Mutating a nanobody against a Xanthomonadales DUF1059 protein

The target was the DUF1059 domain-containing protein from a Xanthomonadales bacterium.

Target sequence: MKSMTCRDLGGACDLAFTGERFEEIEAQSKAHGMDMFRAQDPAHLQAMSAMRKLMENPEQMAEWYEGKRREFEAL

Starting nanobody, numbered sequentially along the chain: QVQLQESGGGLVQAGGSLRLSCAVSGIPIWKAIMYWYRQAPGKQRELVAIIISEILKIYADSAKGRFTISRDNTKNTVYLQMDNLKPEDTAVYYCNALYSGRRYWGQGTQVTVSS

Predicted complex (target, then binder):
């Protein structure tokens, strides 16, 4: 069972996500982000704005994601 | 060792459909990021679509609403379903994988859309 935090994935807090596969981490991170958006949490909104800038370049977004998978695999 | 082989290209009339396949050996595609690019004569190669994960797919503006990227992990194969094709879609289509920090390219498959 491996663990990564919201902050490890570009978020704003230390909430831990756990799983045996990176896809499980991805799903938890997405759900947490949706919760933070609904709550209008200022720190997470700021982190989401930074991610939107990254998403303006889809190839850069893909490379970022691959890097996070590699970090997960190394745990 | 890693090989990407595109297929499914051909001649099709405008408004028609084609399904491209990219058969991959040597890496598991569910751990890779898979891309489709295309290049028309005299033009720079351009991104068409990316499948990053089952829940994260990205399309170029020229492809949105008409093309669908997908994968079949049991066949280790990535697909590009192309609907409502236009002459402007005429190009060689290339499959690309990003896996463990390395990029791998296929040889391409020709798509020709006639008016």
């Amino acid at each position: 069972m491996k663990s990564m935090t919201c902050r490890d994935l570009g978020g704003a807090c230390d909430l831990a996500f756990t799983g045996e596969r990176f896809e499980e981490i991805e799903a938890q991170s997405k759900a947490h982000g949706m919760d933070m958006f609904r709550a209008q949490d200022p720190a997470h909104l700021q982190a989401m704005s930074a991610m939107r800038k990254l998403m303006e370049n889809p190839e850069q977004m893909a490379e970022w994601y691959e890097g996070k998978r590699r970090e997960f695999e190394a745990l | 060792q890693v090989q990407l082989q595109e297929s499914g290209g051909g001649l099709v009339q405008a408004g028609g459909s084609l399904r491209l396949s990219c058969a991959v050996s040597g890496i598991p595609i569910w751990k890779a990021i898979m891309y489709w690019y295309r290049q028309a004569p005299g033009k720079q190669r351009e991104l068409v679509a990316i499948i990053i994960s089952e829940i994260l797919k990205i399309y170029a503006d020229s492809a949105k609403g008409r093309f669908t990227i997908s994968r079949d992990n049991t066949k280790n194969t990535v697909y590009l379903q192309m609907d409502n094709l236009k002459p402007e879609d005429t190009a060689v289509y290339y499959c690309n994988a990003l896996y463990s920090g390395r990029r791998y390219w296929g040889q391409g498959t020709q798509v020709t859309v006639s008016s």

All structures and binding effects described here were predicted by computation, and none was measured.

Taken as a pair, W30F+K31Y appeared to strongly disfavor predicted binding relative to the starting design. In the binder's CDR1, W30 had only grazed target E23 and R69, and K31 had grazed target R69 and E73. The mutant had no reliable pose, and such light contacts did not explain so large a drop. Both mutations were discarded.

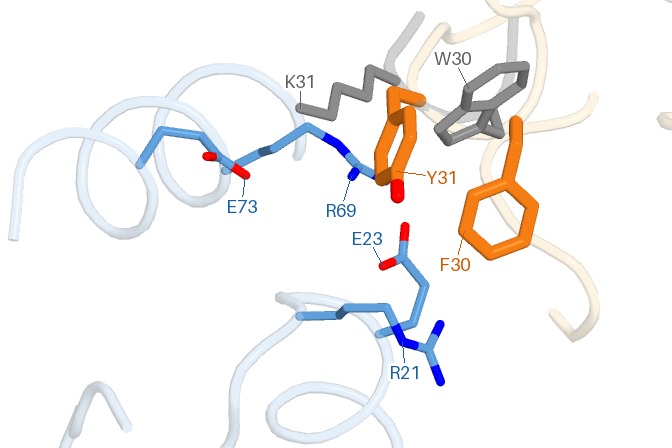
W30F+K31Y near target R21, E23, R69 and E73, with old side chains in gray, new ones in orange and target residues in blue. Throughout, dashed lines are the polar contacts of just the one model drawn; a bond that most other predictions lack is treated as absent in the text.

The I55G+S100T mutant, modelled with the target, was seemingly a much weaker binder. Binder I55 in CDR2 had rested against target E26, and the backbone of S100 in CDR3 had hydrogen-bonded to target E66. Glycine removes a packing side chain and threonine adds a branch beside the backbone, so either might explain why the mutant could not be placed with confidence. The starting sequence remained the working design.

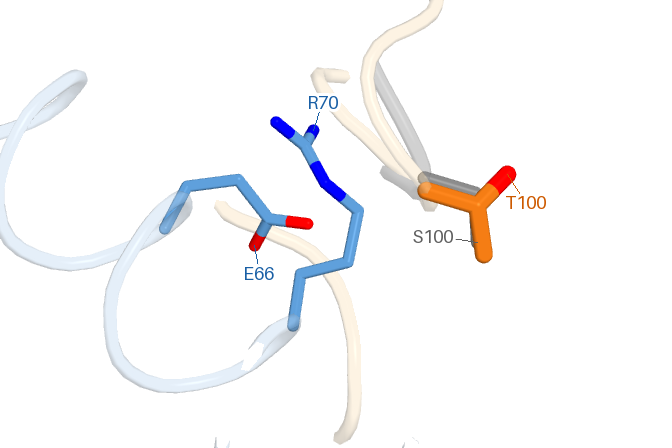
S100T beside target E66 and R70.

I52M+Y99R likely made the nanobody a tighter binder. In CDR3, Y99 had just brushed target E66, whereas R99 formed a salt bridge with target E73. In CDR2, M52 packed on target A62 and Y65 as isoleucine had. Binder L56 also gained contact with target Y65, and I58 with target M61, although G101 lost its backbone hydrogen bond to target E66. Arginine suits this glutamate-rich helix, so the new charge pair was a plausible cause, but methionine may have contributed. This mutant became the working design.

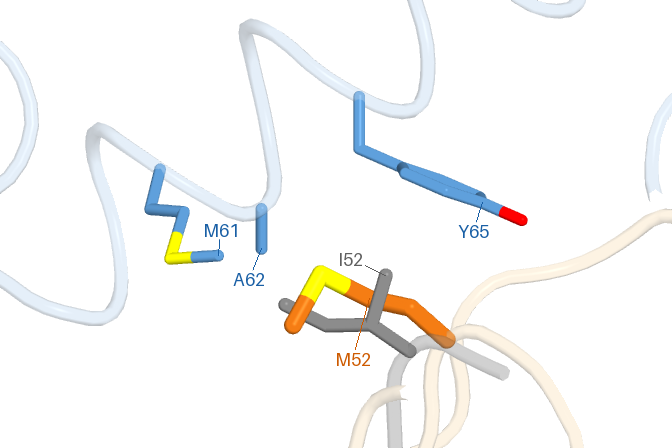
I52M with target M61, A62 and Y65.

Following R99S+R103N, the binder was predicted to bind more weakly. Both CDR3 salt bridges disappeared, from R99 to target E73 and from R103 to target E63. S99 only skimmed target E66, and N103 had no lasting contact. Binder I33 also came off target A62, and I58 off target M61. Short, neutral side chains probably could not replace arginine's reach and charge, and both arginines were retained.

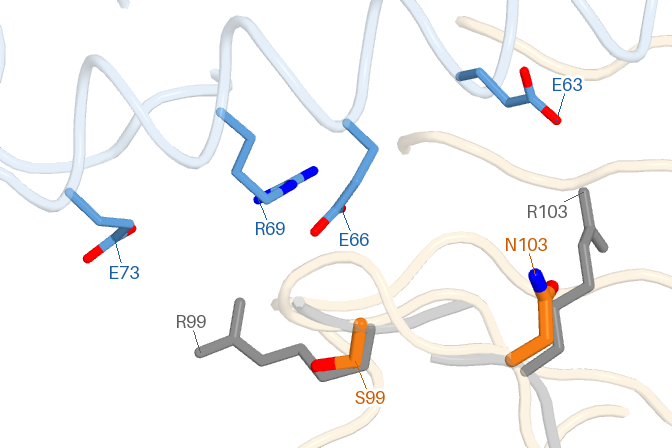
R99S+R103N with target E63, E66, R69 and E73.

Together, I50T+S53G appeared to be very unfavorable for predicted binding. In CDR2, I50 had lain against target P58 and A62, and S53 had hydrogen-bonded to target E26. Threonine offers less nonpolar surface and glycine has no hydroxyl, so both interactions may have suffered, though the pose was too uncertain to tell. Neither mutation was kept.

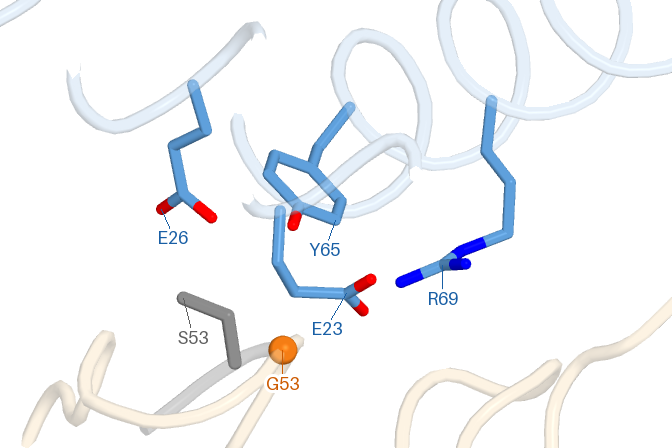
S53G, with the mutant laid onto the earlier design's pose, near target E23, E26, Y65 and R69.

In the modelled complex, the L98F+S100W mutant was seemingly a weaker binder. In CDR3, F98 packed on target E63 and E66 as leucine had, while W100 kept the backbone bond to target E66 and added packing on target R70. Binder I50 picked up target E59 and M52 gained a backbone hydrogen bond to target R69, while I33 lost target A62. These mostly added contacts did not account for the decline. The working design was unchanged.

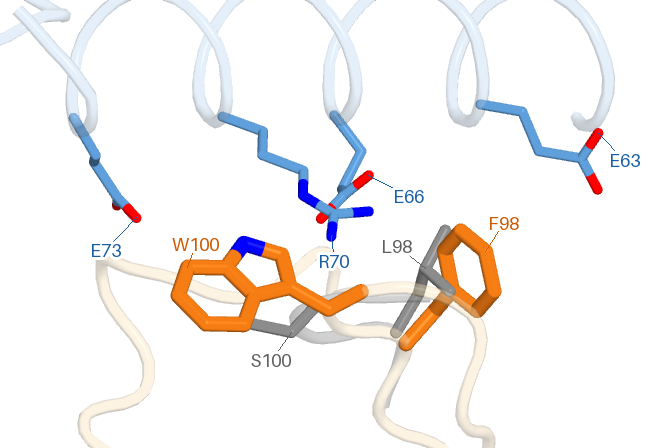
L98F+S100W with target E63, E66, R70 and E73.

S53K+I55F+L98M likely made the nanobody a far looser binder. The mutations replaced CDR2's S53 and I55, which both met target E26, and CDR3's L98, which lay on target E63 and E66. No dependable pose emerged. Lysine could in principle pair with glutamate, but two larger side chains may have crowded that spot. All three mutations were dropped.

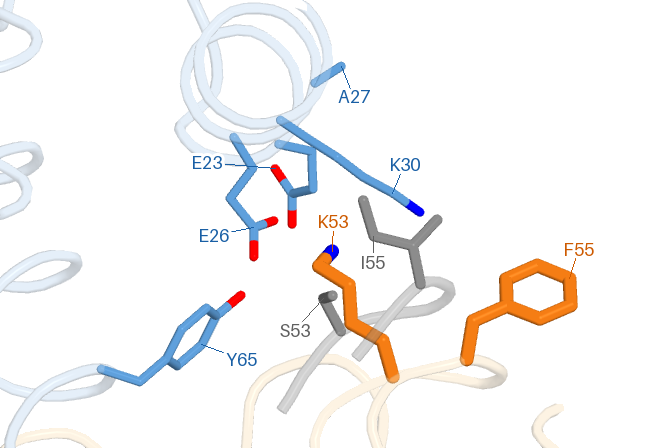
S53K+I55F with target E23, E26, A27, K30 and Y65.

After Y35A+S53R, predicted binding was much weaker, and the model could not settle on a pose. Binder Y35 in CDR1 had covered target A62, and alanine would leave a gap against so small a partner. Arginine at binder position 53, like lysine, may have been too long to replace serine's hydrogen bond to target E26. This pair was set aside too.

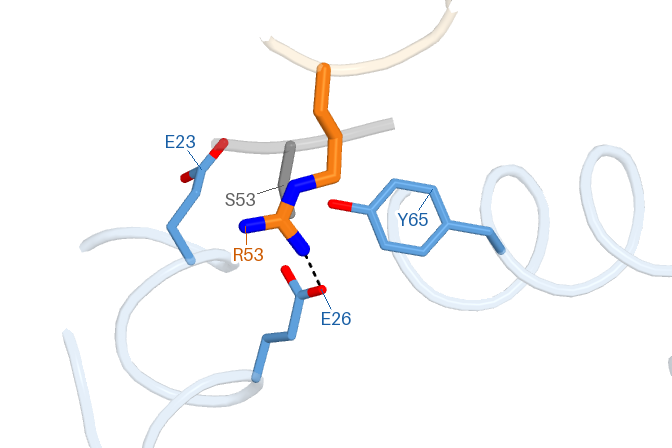
S53R near target E23, E26 and Y65.

Taken as a set, M52L+L56F+L98F appeared to strongly disfavor predicted binding. In CDR2, L52 kept the packing on target A62 and Y65 and added backbone hydrogen bonds to target Y65 and R69. F56 extended leucine's contact with target Y65 to target M55 and M61. In CDR3, however, F98 held target E63 but lost E66, and the salt bridge from R99 to target E73 broke. The gains in CDR2 may have come at the expense of CDR3's fit, and the mutant was not kept.

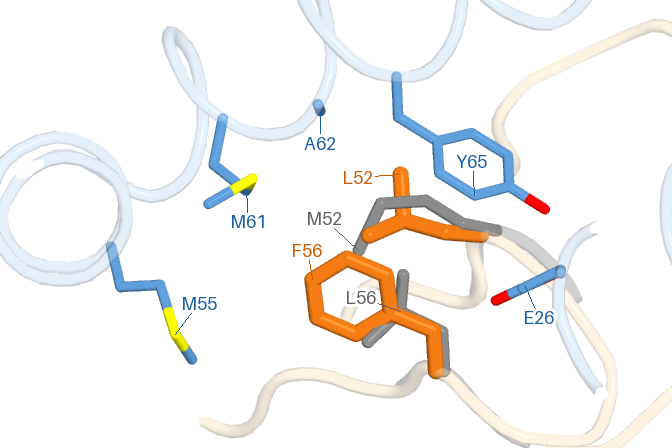
M52L+L56F with target E26, M55, M61, A62 and Y65.

The W30D+I33V mutant, modelled with the target, was seemingly a stronger binder. In CDR1, D30 kept the backbone hydrogen bond to target R69 that W30 had been making in the working design. V33 retained isoleucine's contact with target E66 but gave up A62 and Y65, and binder K31 now packed on target R69. Smaller side chains may have let the loop settle differently, though the contacts did not clearly explain the gain. Both mutations joined the working design.

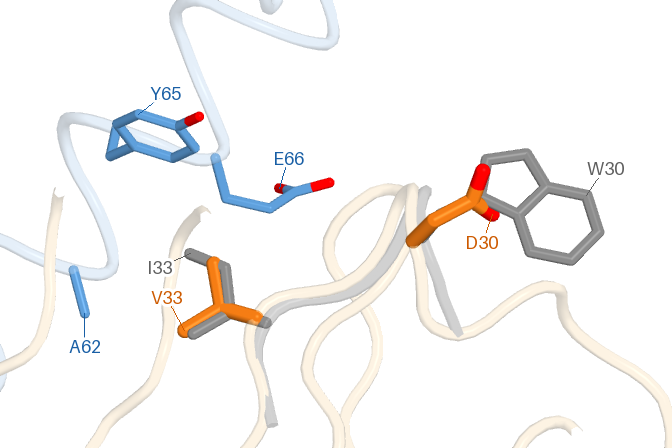
W30D+I33V, with target A62, Y65 and E66 drawn.

L56N+I58F+S100Q likely made the nanobody a tighter binder than the working design. In CDR2, L56 had packed on target Y65, whereas N56 touched target E26 and Y65 only lightly. F58 stayed on target P58 but lost isoleucine's contact with M61. In CDR3, Q100 preserved the backbone bond to target E66. Aromatic rings often sit well against proline, which might have helped, but the contacts gave no clear reason for the improvement. All three mutations were carried forward.

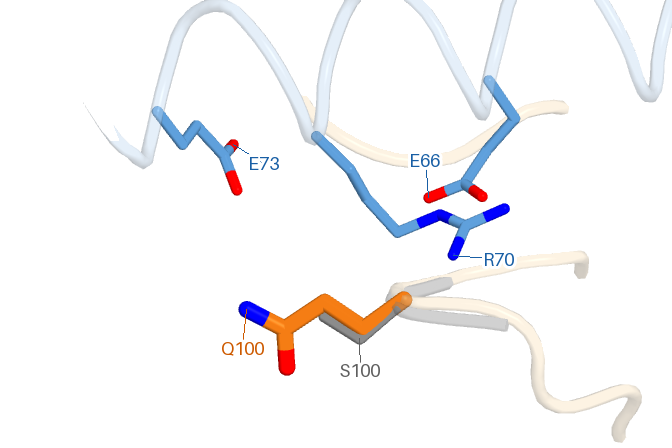
S100Q with target E66, R70 and E73.

With K31R+S53T, the binder was expected to bind more weakly. R31 in CDR1 packed on target R69 as lysine had, but T53 in CDR2 lost serine's hydrogen bond, merely brushing target E26 and Y65. Binder D30 lost its backbone bond to target R69, and I55 left target E26. New packing of M52 on target M61 and a hydrogen bond from Q100 to target E73 evidently did not compensate. Threonine has a hydroxyl too, but its methyl may have spoiled the geometry. Neither mutation was adopted.

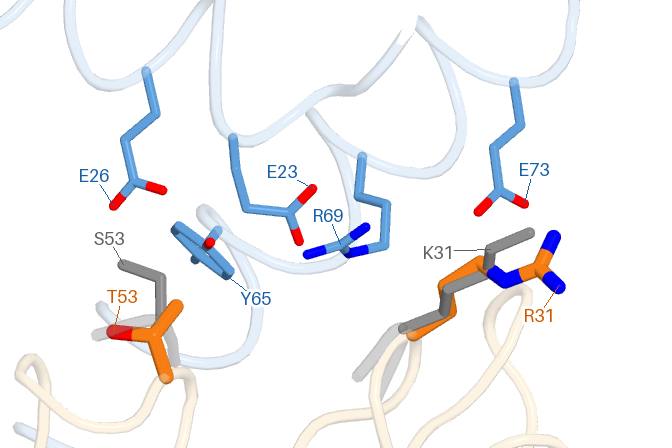
K31R+S53T with target E23, E26, Y65, R69 and E73.

In combination, F58L+R103L appeared to be strongly unfavorable for predicted binding, leaving no trustworthy pose. Binder F58 had lain on target P58, and R103 had paired with target E63. Since the similar isoleucine had served at binder position 58 earlier, the lost charge was the likelier cause, though this was not tested separately. The working design stayed as it was.

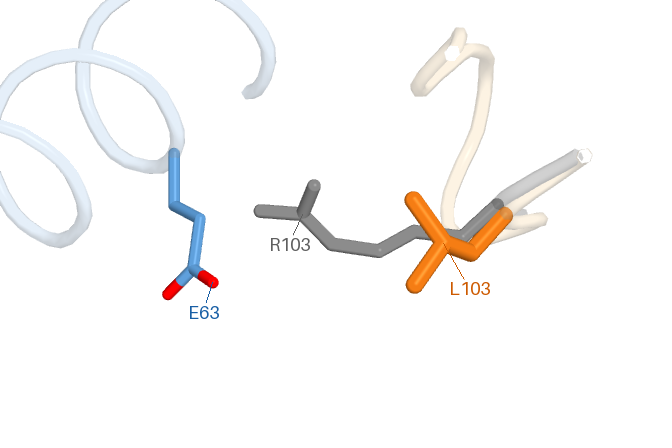
F58L+R103L's R103L mutation, with the mutant laid onto the earlier design's pose, beside target E63.

The modelled Q100R+R103H mutant was seemingly a much weaker binder. In CDR3, R100 lost the backbone bond to target E66 and only grazed target D35, outside the usual site, which suggested that the binder had shifted. H103 made no stable contact in place of the salt bridge to target E63, and binder D30 lost its bond to target R69. Histidine is shorter than arginine and mostly uncharged, and an arginine elsewhere in the loop apparently did not make up for it. Both mutations were discarded.

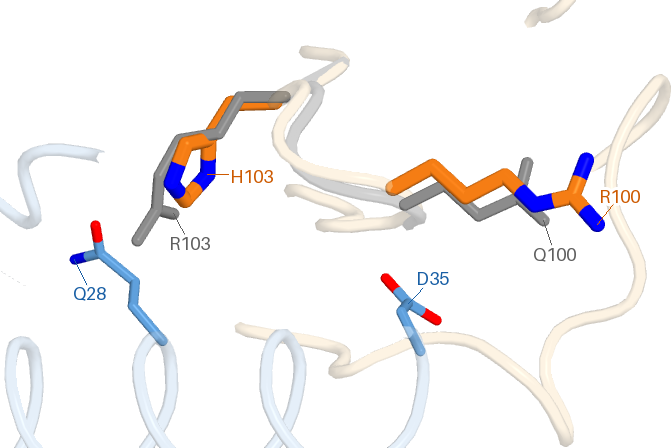
Q100R+R103H, with the old binder laid onto the new pose, near target Q28 and D35.

S53E+G101K likely made the nanobody a far looser binder. In CDR2, E53 put a negative charge next to target E26, where serine had hydrogen-bonded. In CDR3, K101 lost the backbone bond that glycine was again making to target E66, and lay against the similarly positive target R70. Binder D30 also lost target R69, and I55 lost target E26. Repulsion at both sites was a reasonable explanation, and the pair was dropped.

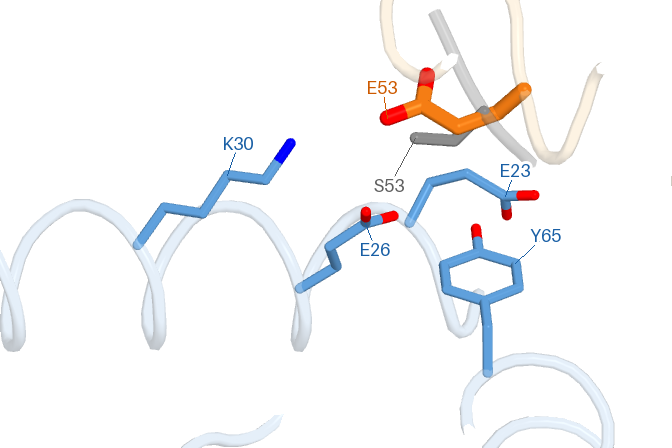
S53E with target E23, E26, K30 and Y65.

Following D30E+I55P, predicted binding was weaker. In CDR1, E30 only skimmed target E23 and R69, without aspartate's backbone bond to R69. In CDR2, I55 had by now been packing on target E26 and A27 and making a backbone hydrogen bond to target K30, while P55 held no persistent contact. Proline restricts the backbone and may have pulled the loop away. Neither mutation was kept.

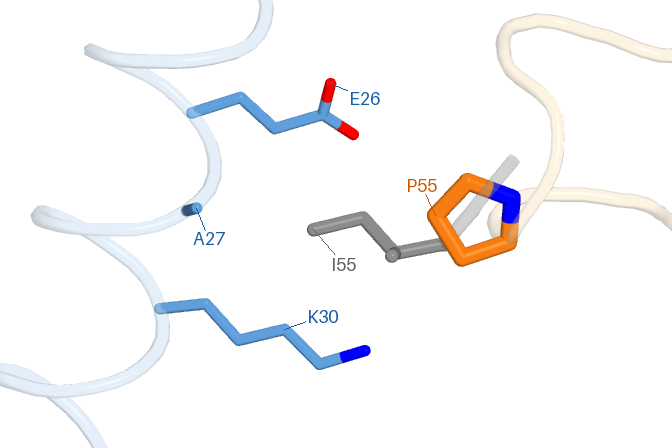
I55P with target E26, A27 and K30.

Taken together, V33K+Y35Q appeared to strongly disfavor predicted binding. In CDR1, V33 had packed on target E66 and Y35 on target A62, and the mutant gave no convincing pose. Although lysine complements glutamate in charge, flexible polar side chains were probably poor substitutes for this close packing. These mutations were also discarded.

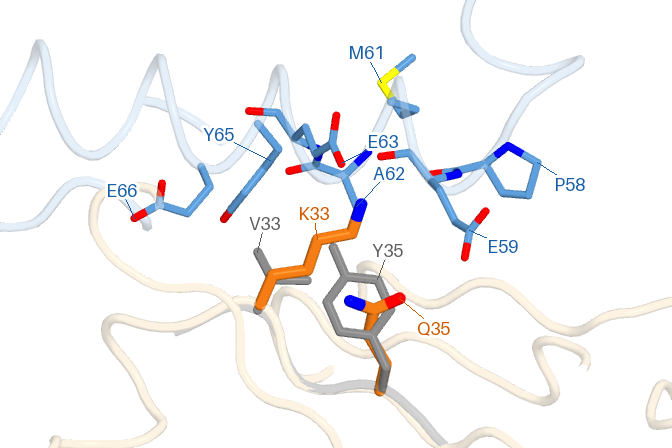
V33K+Y35Q, with the mutant laid onto the earlier design's pose, near target P58, E59, M61, A62, E63, Y65 and E66.

The best design overall was W30D+I33V+I52M+L56N+I58F+Y99R+S100Q. It was predicted to bind far better than the starting nanobody, and its interface was modelled with confidence.

Final sequence: QVQLQESGGGLVQAGGSLRLSCAVSGIPIDKAVMYWYRQAPGKQRELVAIIMSEINKFYADSAKGRFTISRDNTKNTVYLQMDNLKPEDTAVYYCNALRQGRRYWGQGTQVTVSS

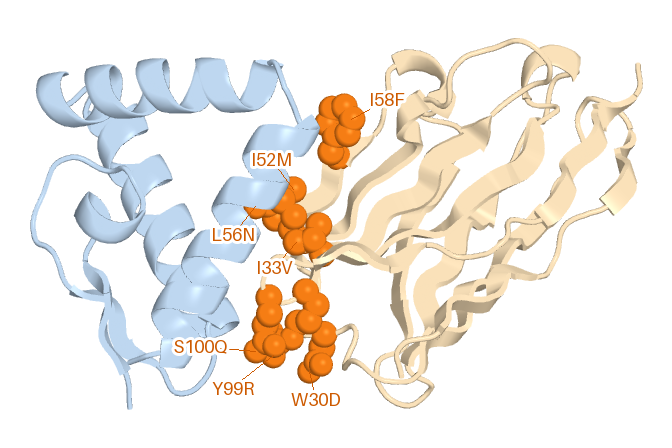
The whole final complex, with the target in pale blue, the binder in pale orange and the side chains that differ from the start as orange spheres.

For this target, the predictions favored a nonpolar center bordered by well-placed polar groups, although every mutant combined changes and no single mutation's effect was isolated. Binder Y35, L47, I50, M52 and F58 covered the patch formed by target P58, A62 and Y65, with framework Y37 hydrogen-bonding to target E59. Aliphatic V33 and L98 packed on target E66, and L98 also on E63. Arginines at binder positions 99 and 103 paired with target E73 and E63, while the backbones of Q100 and G101 held target E66. At the other contacts, the models favored a small serine at binder position 53 for target E26, isoleucine at 55 against target E26, A27 and K30, and D30 and K31 beside target R69.

The predictions argued against mutants that replaced S53 or I55, removed the CDR3 arginines, shrank Y35 or put polar residues in the packed center. They also disfavored placing like charges beside target E26 or R70, and mutants with bulky aromatics at binder positions 56, 98 or 100 were predicted to bind less well even when they added contacts.